Scientist: A tryptophan sits on a strand in the middle of this site, on an M10 family metallopeptidase C-terminal domain-containing protein from an unclassified Arsenophonus. The binder is a nanobody, and both chains are numbered sequentially.

The target sequence is MRTGPVERNIFVYLSFEDSKSSAPDRIMDFQTGEDKIDLSCLNKILYDNYSGQHILNFVNDFDRKPGEMKIIYDPVSHWSRLLINTNNDDISDFAIDIYGYVNKFTDFILNQ

The starting design is EVQLVESGGGLVQAGGSLRLSCVASGITIEYIILAWYRQPPGNERDWVATIVGDYTQYADSVKGRFTVSRDNAKNTLYLQMNSLEPEDTATYYCWDLENEIWGQGTLVTVSS

Predicted complex (target, then binder):
Amino acid sequence: MRTGPVERNIFVYLSFEDSKSSAPDRIMDFQTGEDKIDLSCLNKILYDNYSGQHILNFVNDFDRKPGEMKIIYDPVSHWSRLLINTNNDDISDFAIDIYGYVNKFTDFILNQ
Amino acid sequence: EVQLVESGGGLVQAGGSLRLSCVASGITIEYIILAWYRQPPGNERDWVATIVGDYTQYADSVKGRFTVSRDNAKNTLYLQMNSLEPEDTATYYCWDLENEIWGQGTLVTVSS
């Protein structure tokens, strides 16, 4: 829930444990083009864990590569789900549920 | 392979109740976004309800009469329909946002 009349919100994730697929965080009332989801700390963790071989990147389908991301939006219910695969399998282990459309080109912060 | 199978439809008098089930296989439904839609005879498919974790959301036409829920042990999504009206006559479908799949549907007929 947003607080007060403040401007854009930045939703910061510091660890892959912050929003596991088994208990995903829920962002209500996301404002496309104004709010941001900051995954830069996660991107650095991934980079460090795989010796610079893997970074966060959007894909159409998971292909067993750490760092693969998908975002799916239902325009009827207005729910989005962000999925991240953090290991070498096809199963995402990080997820965020978002009420609103999230523009994958403008609404994410992947680097500091 | 992911499959969704609806059941529990039938003929019911106006004012009556029915509970629909949607059994999932190939996925664990506990933390995914699931929805119910319905298609009245000769009409387009309309959104009915969505469940995201413990959060539920309903179309205005069913609010207060229908309840969506999950039974994680049975991997089953439910739609409890109370105070049924003839306008609720439709084929009811469950929908999985992440995999973008529909069930086969179950017919509900509400007689006056």
């Amino acid at each position: 829930m947003r607080t007060g009349p403040v401007e854009r919100n930045i939703f910061v994730y510091l660890s892959f444990e912050d929003s596991k697929s088994s208990a995903p965080d829920r962002i209500m009332d996301f404002q496309t083009g104004e709010d941001k989801i900051d995954l830069s700390c996660l991107n650095k963790i991934l980079y460090d864990n795989y010796s610079g071989q893997h970074i966060l990147n959007f894909v159409n389908d998971f292909d067993r590569k750490p760092g693969e991301m998908k975002i799916i939006y239902d325009p009827v219910s207005h729910w989005s789900r962000l999925l991240i695969n953090t290991n070498n399998d096809d199963i995402s282990d990080f997820a965020i549920d978002i009420y609103g459309y999230v523009n994958k080109f403008t609404d994410f912060i992947l680097n500091q | 392979e992911v499959q969704l199978v609806e059941s529990g439809g039938g003929l019911v008098q106006a004012g009556g109740s029915l509970r629909l089930s949607c059994v999932a296989s190939g996925i664990t439904i506990e933390y995914i976004i699931l929805a119910w839609y319905r298609q009245p005879p000769g009409n387009e498919r309309d959104w009915v309800a969505t469940i995201v974790g413990d959060y539920t959301q309903y179309a205005d036409s069913v609010k207060g009469r229908f309840t969506v829920s999950r039974d994680n042990a049975k991997n089953t999504l439910y739609l409890q329909m109370n105070s049924l009206e003839p306008e609720d006559t439709a084929t009811y479908y469950c929908w999985d946002l992440e995999n973008e799949i529909w069930g086969q549907g179950t017919l509900v007929t509400v007689s006056s």

How should I read the outcomes?

Colleague: Every structure is computed, and every claim about binding is drawn from those models without any measurement. Each step changes the incumbent, the best design so far, and is compared with it.

Scientist: What comes of T to K at position 50 with Q to N at position 57, both in CDR2?

Colleague: Predicted binding is much weaker. In the starting design, T50 rests against the target's S77, while Q57 hydrogen-bonds to the backbone of S77 and to that tryptophan, W79. The variant has no reliable placement. Lysine may be too long, or asparagine too short to reach those partners.

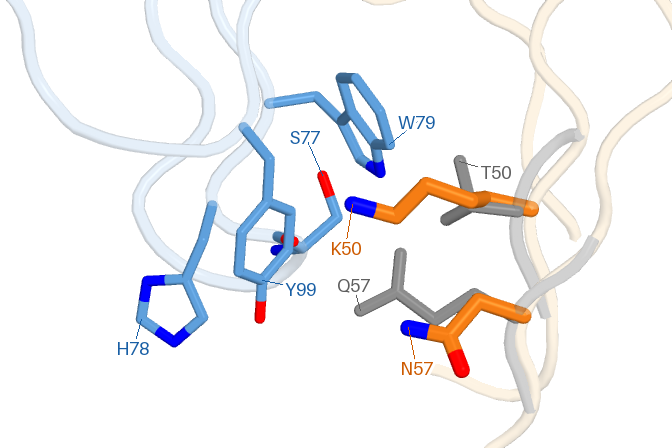
T to K at 50 and Q to N at 57 are overlaid on the earlier pose near target S77 and W79, with old side chains gray, new ones orange and target residues blue. These views use one predicted model apiece and draw its polar contacts as dashes; the text counts only contacts that most of the models share.

Scientist: And I to G at position 32, in CDR1?

Colleague: Predicted binding is stronger, making this the incumbent. Either residue only grazes the target's R81, but the neighboring I33 now packs against it. Glycine may let the loop settle differently. The binder also loses V52's backbone hydrogen bond and D54's salt bridge, both to target R26, so the contacts explain the gain only partly.

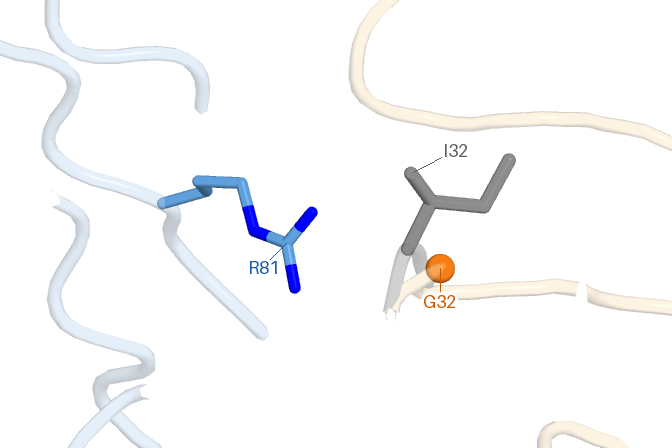
I to G at 32 is shown beside target R81.

Scientist: How about V to E at position 52 with G to D at position 53, in CDR2?

Colleague: Predicted binding becomes far weaker. The binder's V52 lies against target W79 and D97, and its G53 skims R26. No credible complex emerges for the variant. Two new acids near D97 could be repelled, despite the nearby arginine.

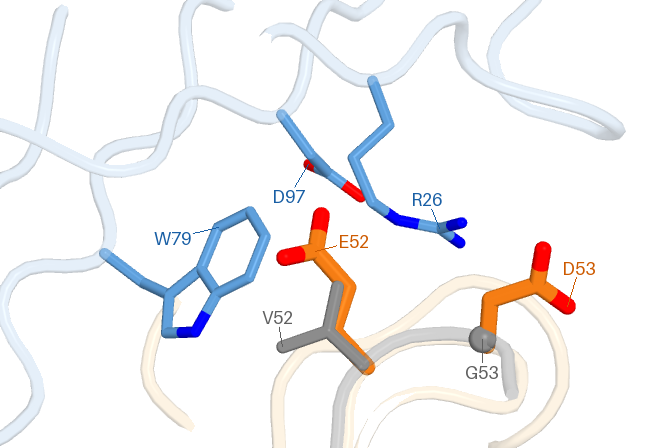
V to E at 52 and G to D at 53 are overlaid on the earlier pose near target R26, W79 and D97.

Scientist: Take Y to V at position 31, in CDR1, with Y to L at position 55, in CDR2.

Colleague: The pair gives stronger predicted binding and is carried forward. V31 keeps the tyrosine's contact with target S22 and its backbone hydrogen bond to R81, and adds P24. L55 covers target M28 and W79 as the tyrosine does, so neither ring seems necessary. The binder's D54 regains its salt bridge, and its L97 shifts from target D74 to W79. Neither change can be credited alone.

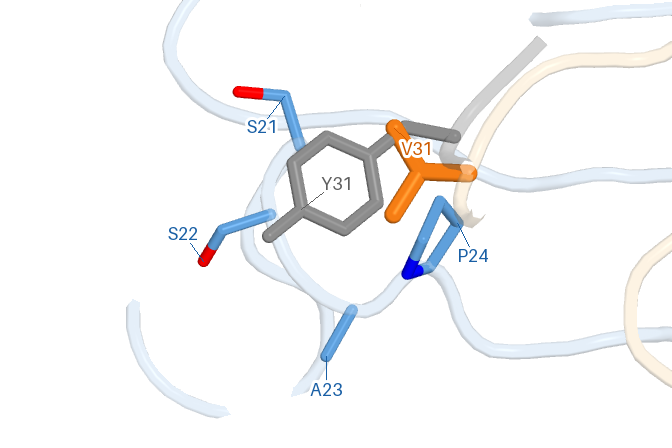
Y to V at 31 is shown by target S22 and P24.

Scientist: What does I to Y at position 33, in CDR1, do?

Colleague: It makes predicted binding much weaker. I33 nestles among target W79, R81 and D97, and with tyrosine the model finds no convincing fit. That space probably cannot take a large ring.

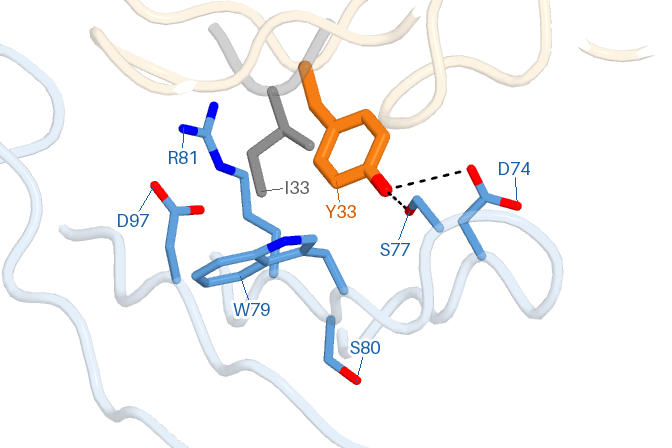
I to Y at 33 is shown among target W79, R81 and D97.

Scientist: And L to I at position 97, in CDR3?

Colleague: Predicted binding is far weaker. Leucine touches target I72 and W79, whereas isoleucine keeps I72 but trades W79 for D74. The two are the same size, so branching closer to the backbone likely spoils the fit against the tryptophan.

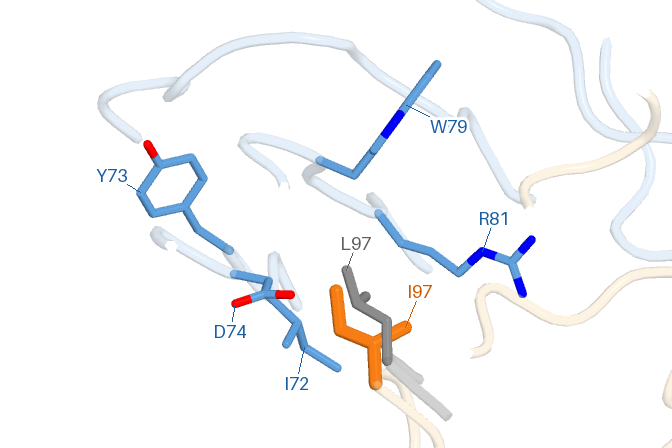
L to I at 97 is shown with target I72, D74 and W79.

Scientist: Suppose we combine V to W at position 52 with L to F at position 97.

Colleague: Much weaker binding is predicted. Both original residues press on the target's W79, and V52's backbone bonds to R26 in this incumbent. With two larger rings the docking is uncertain, perhaps through crowding at either position.

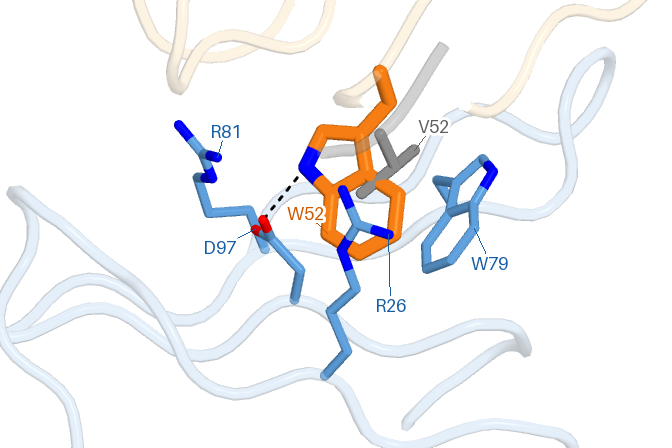
V to W at 52 is shown near target R26, W79 and D97.

Scientist: What about L to F at position 97 with E to S at position 98, also in CDR3?

Colleague: Here predicted binding is far weaker, and no dependable pose appears. The binder's E98 lies against target L83 and R81, forming a salt bridge with the latter that serine cannot make. That loss, the phenylalanine's bulk, or both could be responsible.

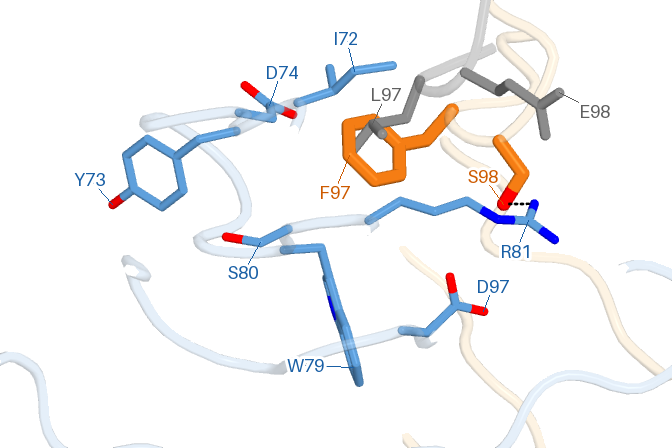
L to F at 97 and E to S at 98 are shown near target I72, W79 and R81.

Scientist: How does D to N at position 54, in CDR2, fare?

Colleague: Predicted binding is about the same, and the incumbent stays. The salt bridge to target R26 fades to a glancing touch, while the binder's L97 picks up D74. That bridge appears dispensable.

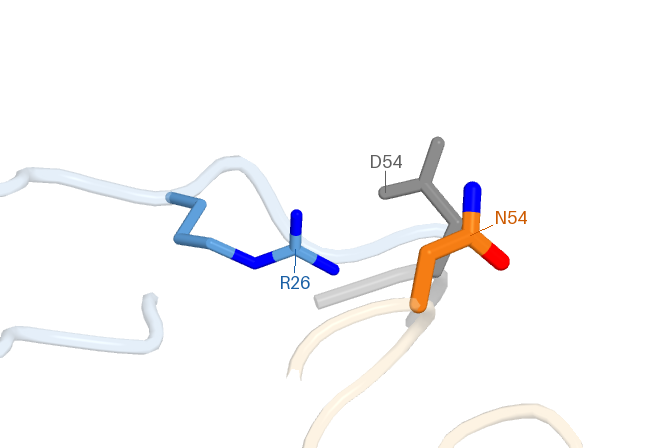
D to N at 54 is shown beside target R26.

Scientist: Consider V to T at position 31 with W to Y at position 95, in CDR3.

Colleague: Predicted binding is stronger, and both changes join the incumbent. T31 keeps target S22 and the backbone bond to R81 but leaves P24. W95 packs against target D74, which Y95 hardly reaches. The binder's L97 gains D74, and its T50 eases off S77. Threonine may suit the serine-rich target loop, or tyrosine may leave L97 more room, but the contacts do not settle it.

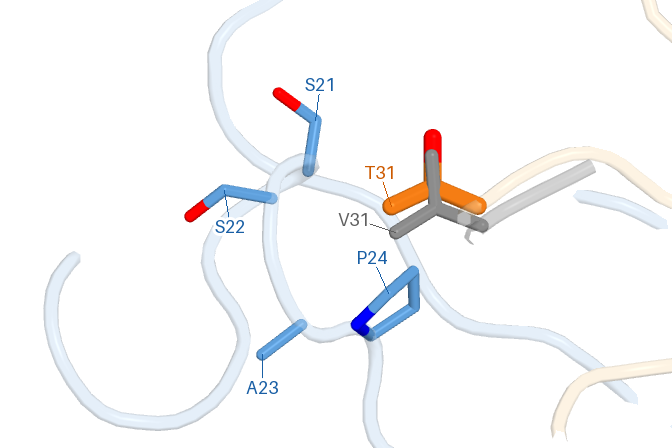
V to T at 31 is shown by target S22 and P24.

Scientist: And Y to D at position 95 with L to F at position 97?

Colleague: They leave predicted binding much weaker, without a trustworthy pose. Aspartate would put a negative charge near the target's D74, and phenylalanine displaces a leucine fitted to I72, D74 and W79. Phenylalanine never appears alone, so its share is uncertain.

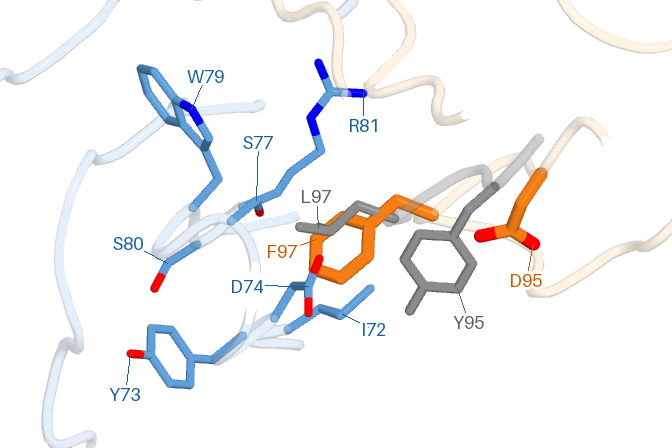
L to F at 97 and Y to D at 95 are shown near target I72, D74 and W79.

Scientist: What follows from D to W at position 54 with E to W at position 98?

Colleague: Far weaker predicted binding, with no clear docking arrangement. The salt bridges to target R26 and R81 both become impossible. Since asparagine is tolerated at 54, I suspect the added bulk or the loss of E98.

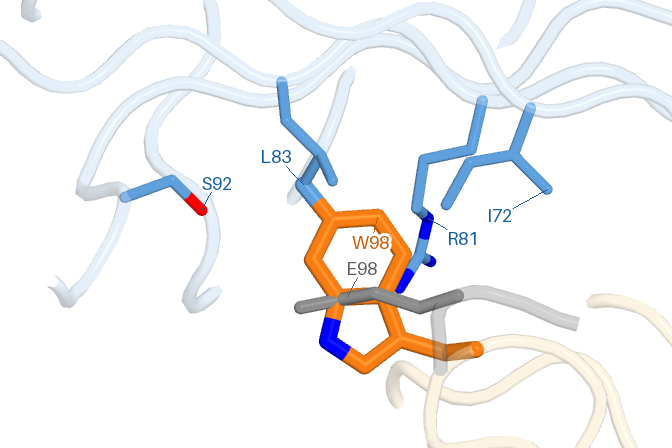
E to W at 98 is shown near target R81 and L83.

Scientist: How about T to G at position 31 with G to N at position 32?

Colleague: Predicted binding is weaker. G31 keeps the backbone bond to target R81 but loses S22, and N32, like the glycine, only brushes R81. The binder's V52 gains contact with R26. The cost may lie in the missing side chain at 31 or in reduced flexibility at 32.

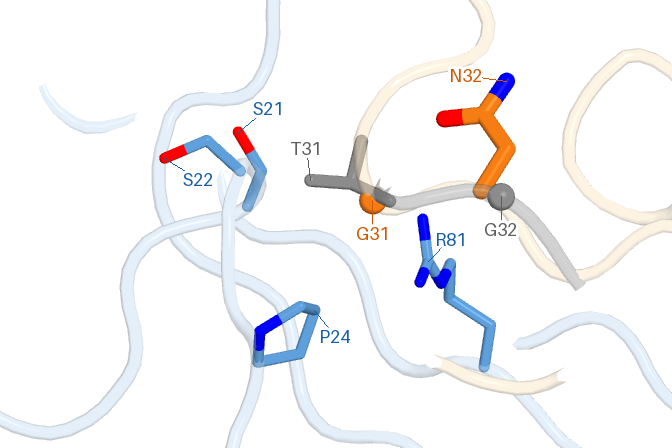
T to G at 31 and G to N at 32 are shown near target S22 and R81.

Scientist: And G to S at position 53 with L to I at position 97?

Colleague: Predicted binding turns much weaker. Serine, like glycine, scarcely meets target R26, while isoleucine loses I72 and W79, keeping only D74. Isoleucine is costly alone too, so it is the likelier cause.

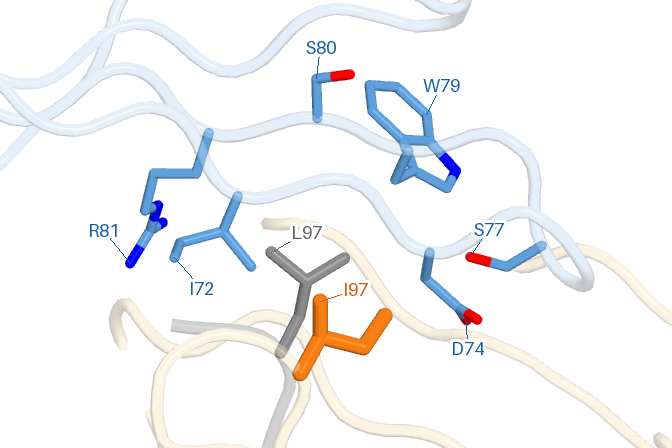
L to I at 97 is shown against target I72, D74 and W79.

Scientist: What of L to M at position 97 with E to K at position 100, in CDR3?

Colleague: Weaker binding is predicted. Methionine preserves leucine's contacts, but K100 largely lets go of target I72, which E100 leans on. The binder's framework Y37 loses its hydrogen bond to D74, and Q57 and E98 stop packing against W79 and R81, though T50 regains S77. Either change might shift the interface.

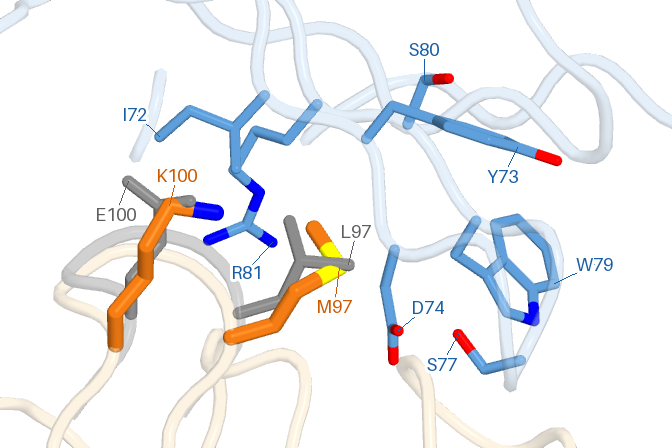
L to M at 97 and E to K at 100 are shown near target I72, D74 and W79.

Scientist: Take T to R at position 50 with V to L at position 52.

Colleague: Predicted binding is far weaker, and the binder's placement is unresolved. T50 just skirts target S77 and W79, while V52 sits against W79 and D97. Both replacements are larger and may crowd the tryptophan.

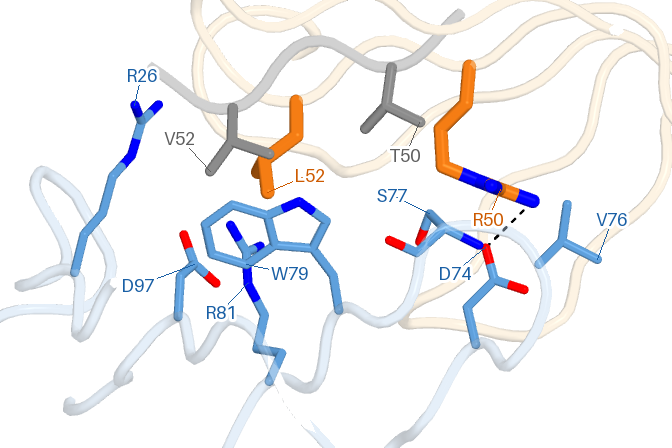
V to L at 52 and T to R at 50 are shown around target S77, W79 and D97.

Scientist: Which design comes out best overall?

Colleague: It carries Y to T at position 31, I to G at position 32, Y to L at position 55 and W to Y at position 95. Its predicted binding is far stronger than the starting design's, with a confidently modelled interface.

Its sequence is EVQLVESGGGLVQAGGSLRLSCVASGITIETGILAWYRQPPGNERDWVATIVGDLTQYADSVKGRFTVSRDNAKNTLYLQMNSLEPEDTATYYCYDLENEIWGQGTLVTVSS

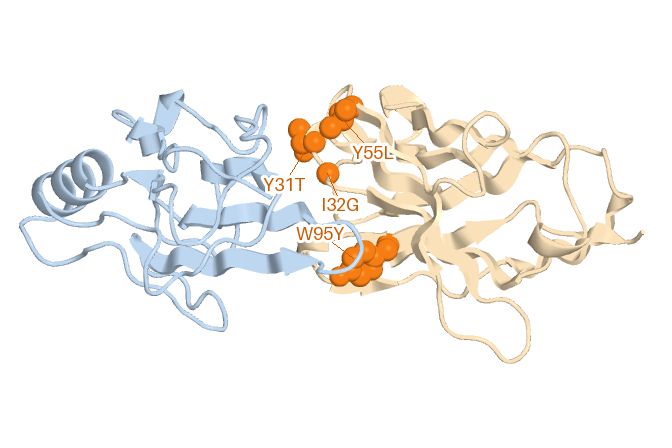
The whole final complex shows the target in pale blue, the binder in pale orange and side chains differing from the start as orange spheres.

Scientist: So what does this target want from a binder?

Colleague: The predictions favor surrounding its W79 with modest aliphatic side chains, the binder's I33, V52, L55 and L97, plus a hydrogen bond from Q57. They favor a small side chain at 31, whose backbone bonds to target R81, and glycine at 32. The binder's E98 pairs with R81, its Y37 bonds to D74, and its W47 and E100 cover V76 and I72. The charge at 54 looks optional.

The clearest things to avoid are tyrosine at 33 and isoleucine at 97. On the less certain evidence of paired changes, the predictions also disfavor larger residues at 50 and 52, phenylalanine at 97, replacing E98, and new acids beside the target's D74 or D97.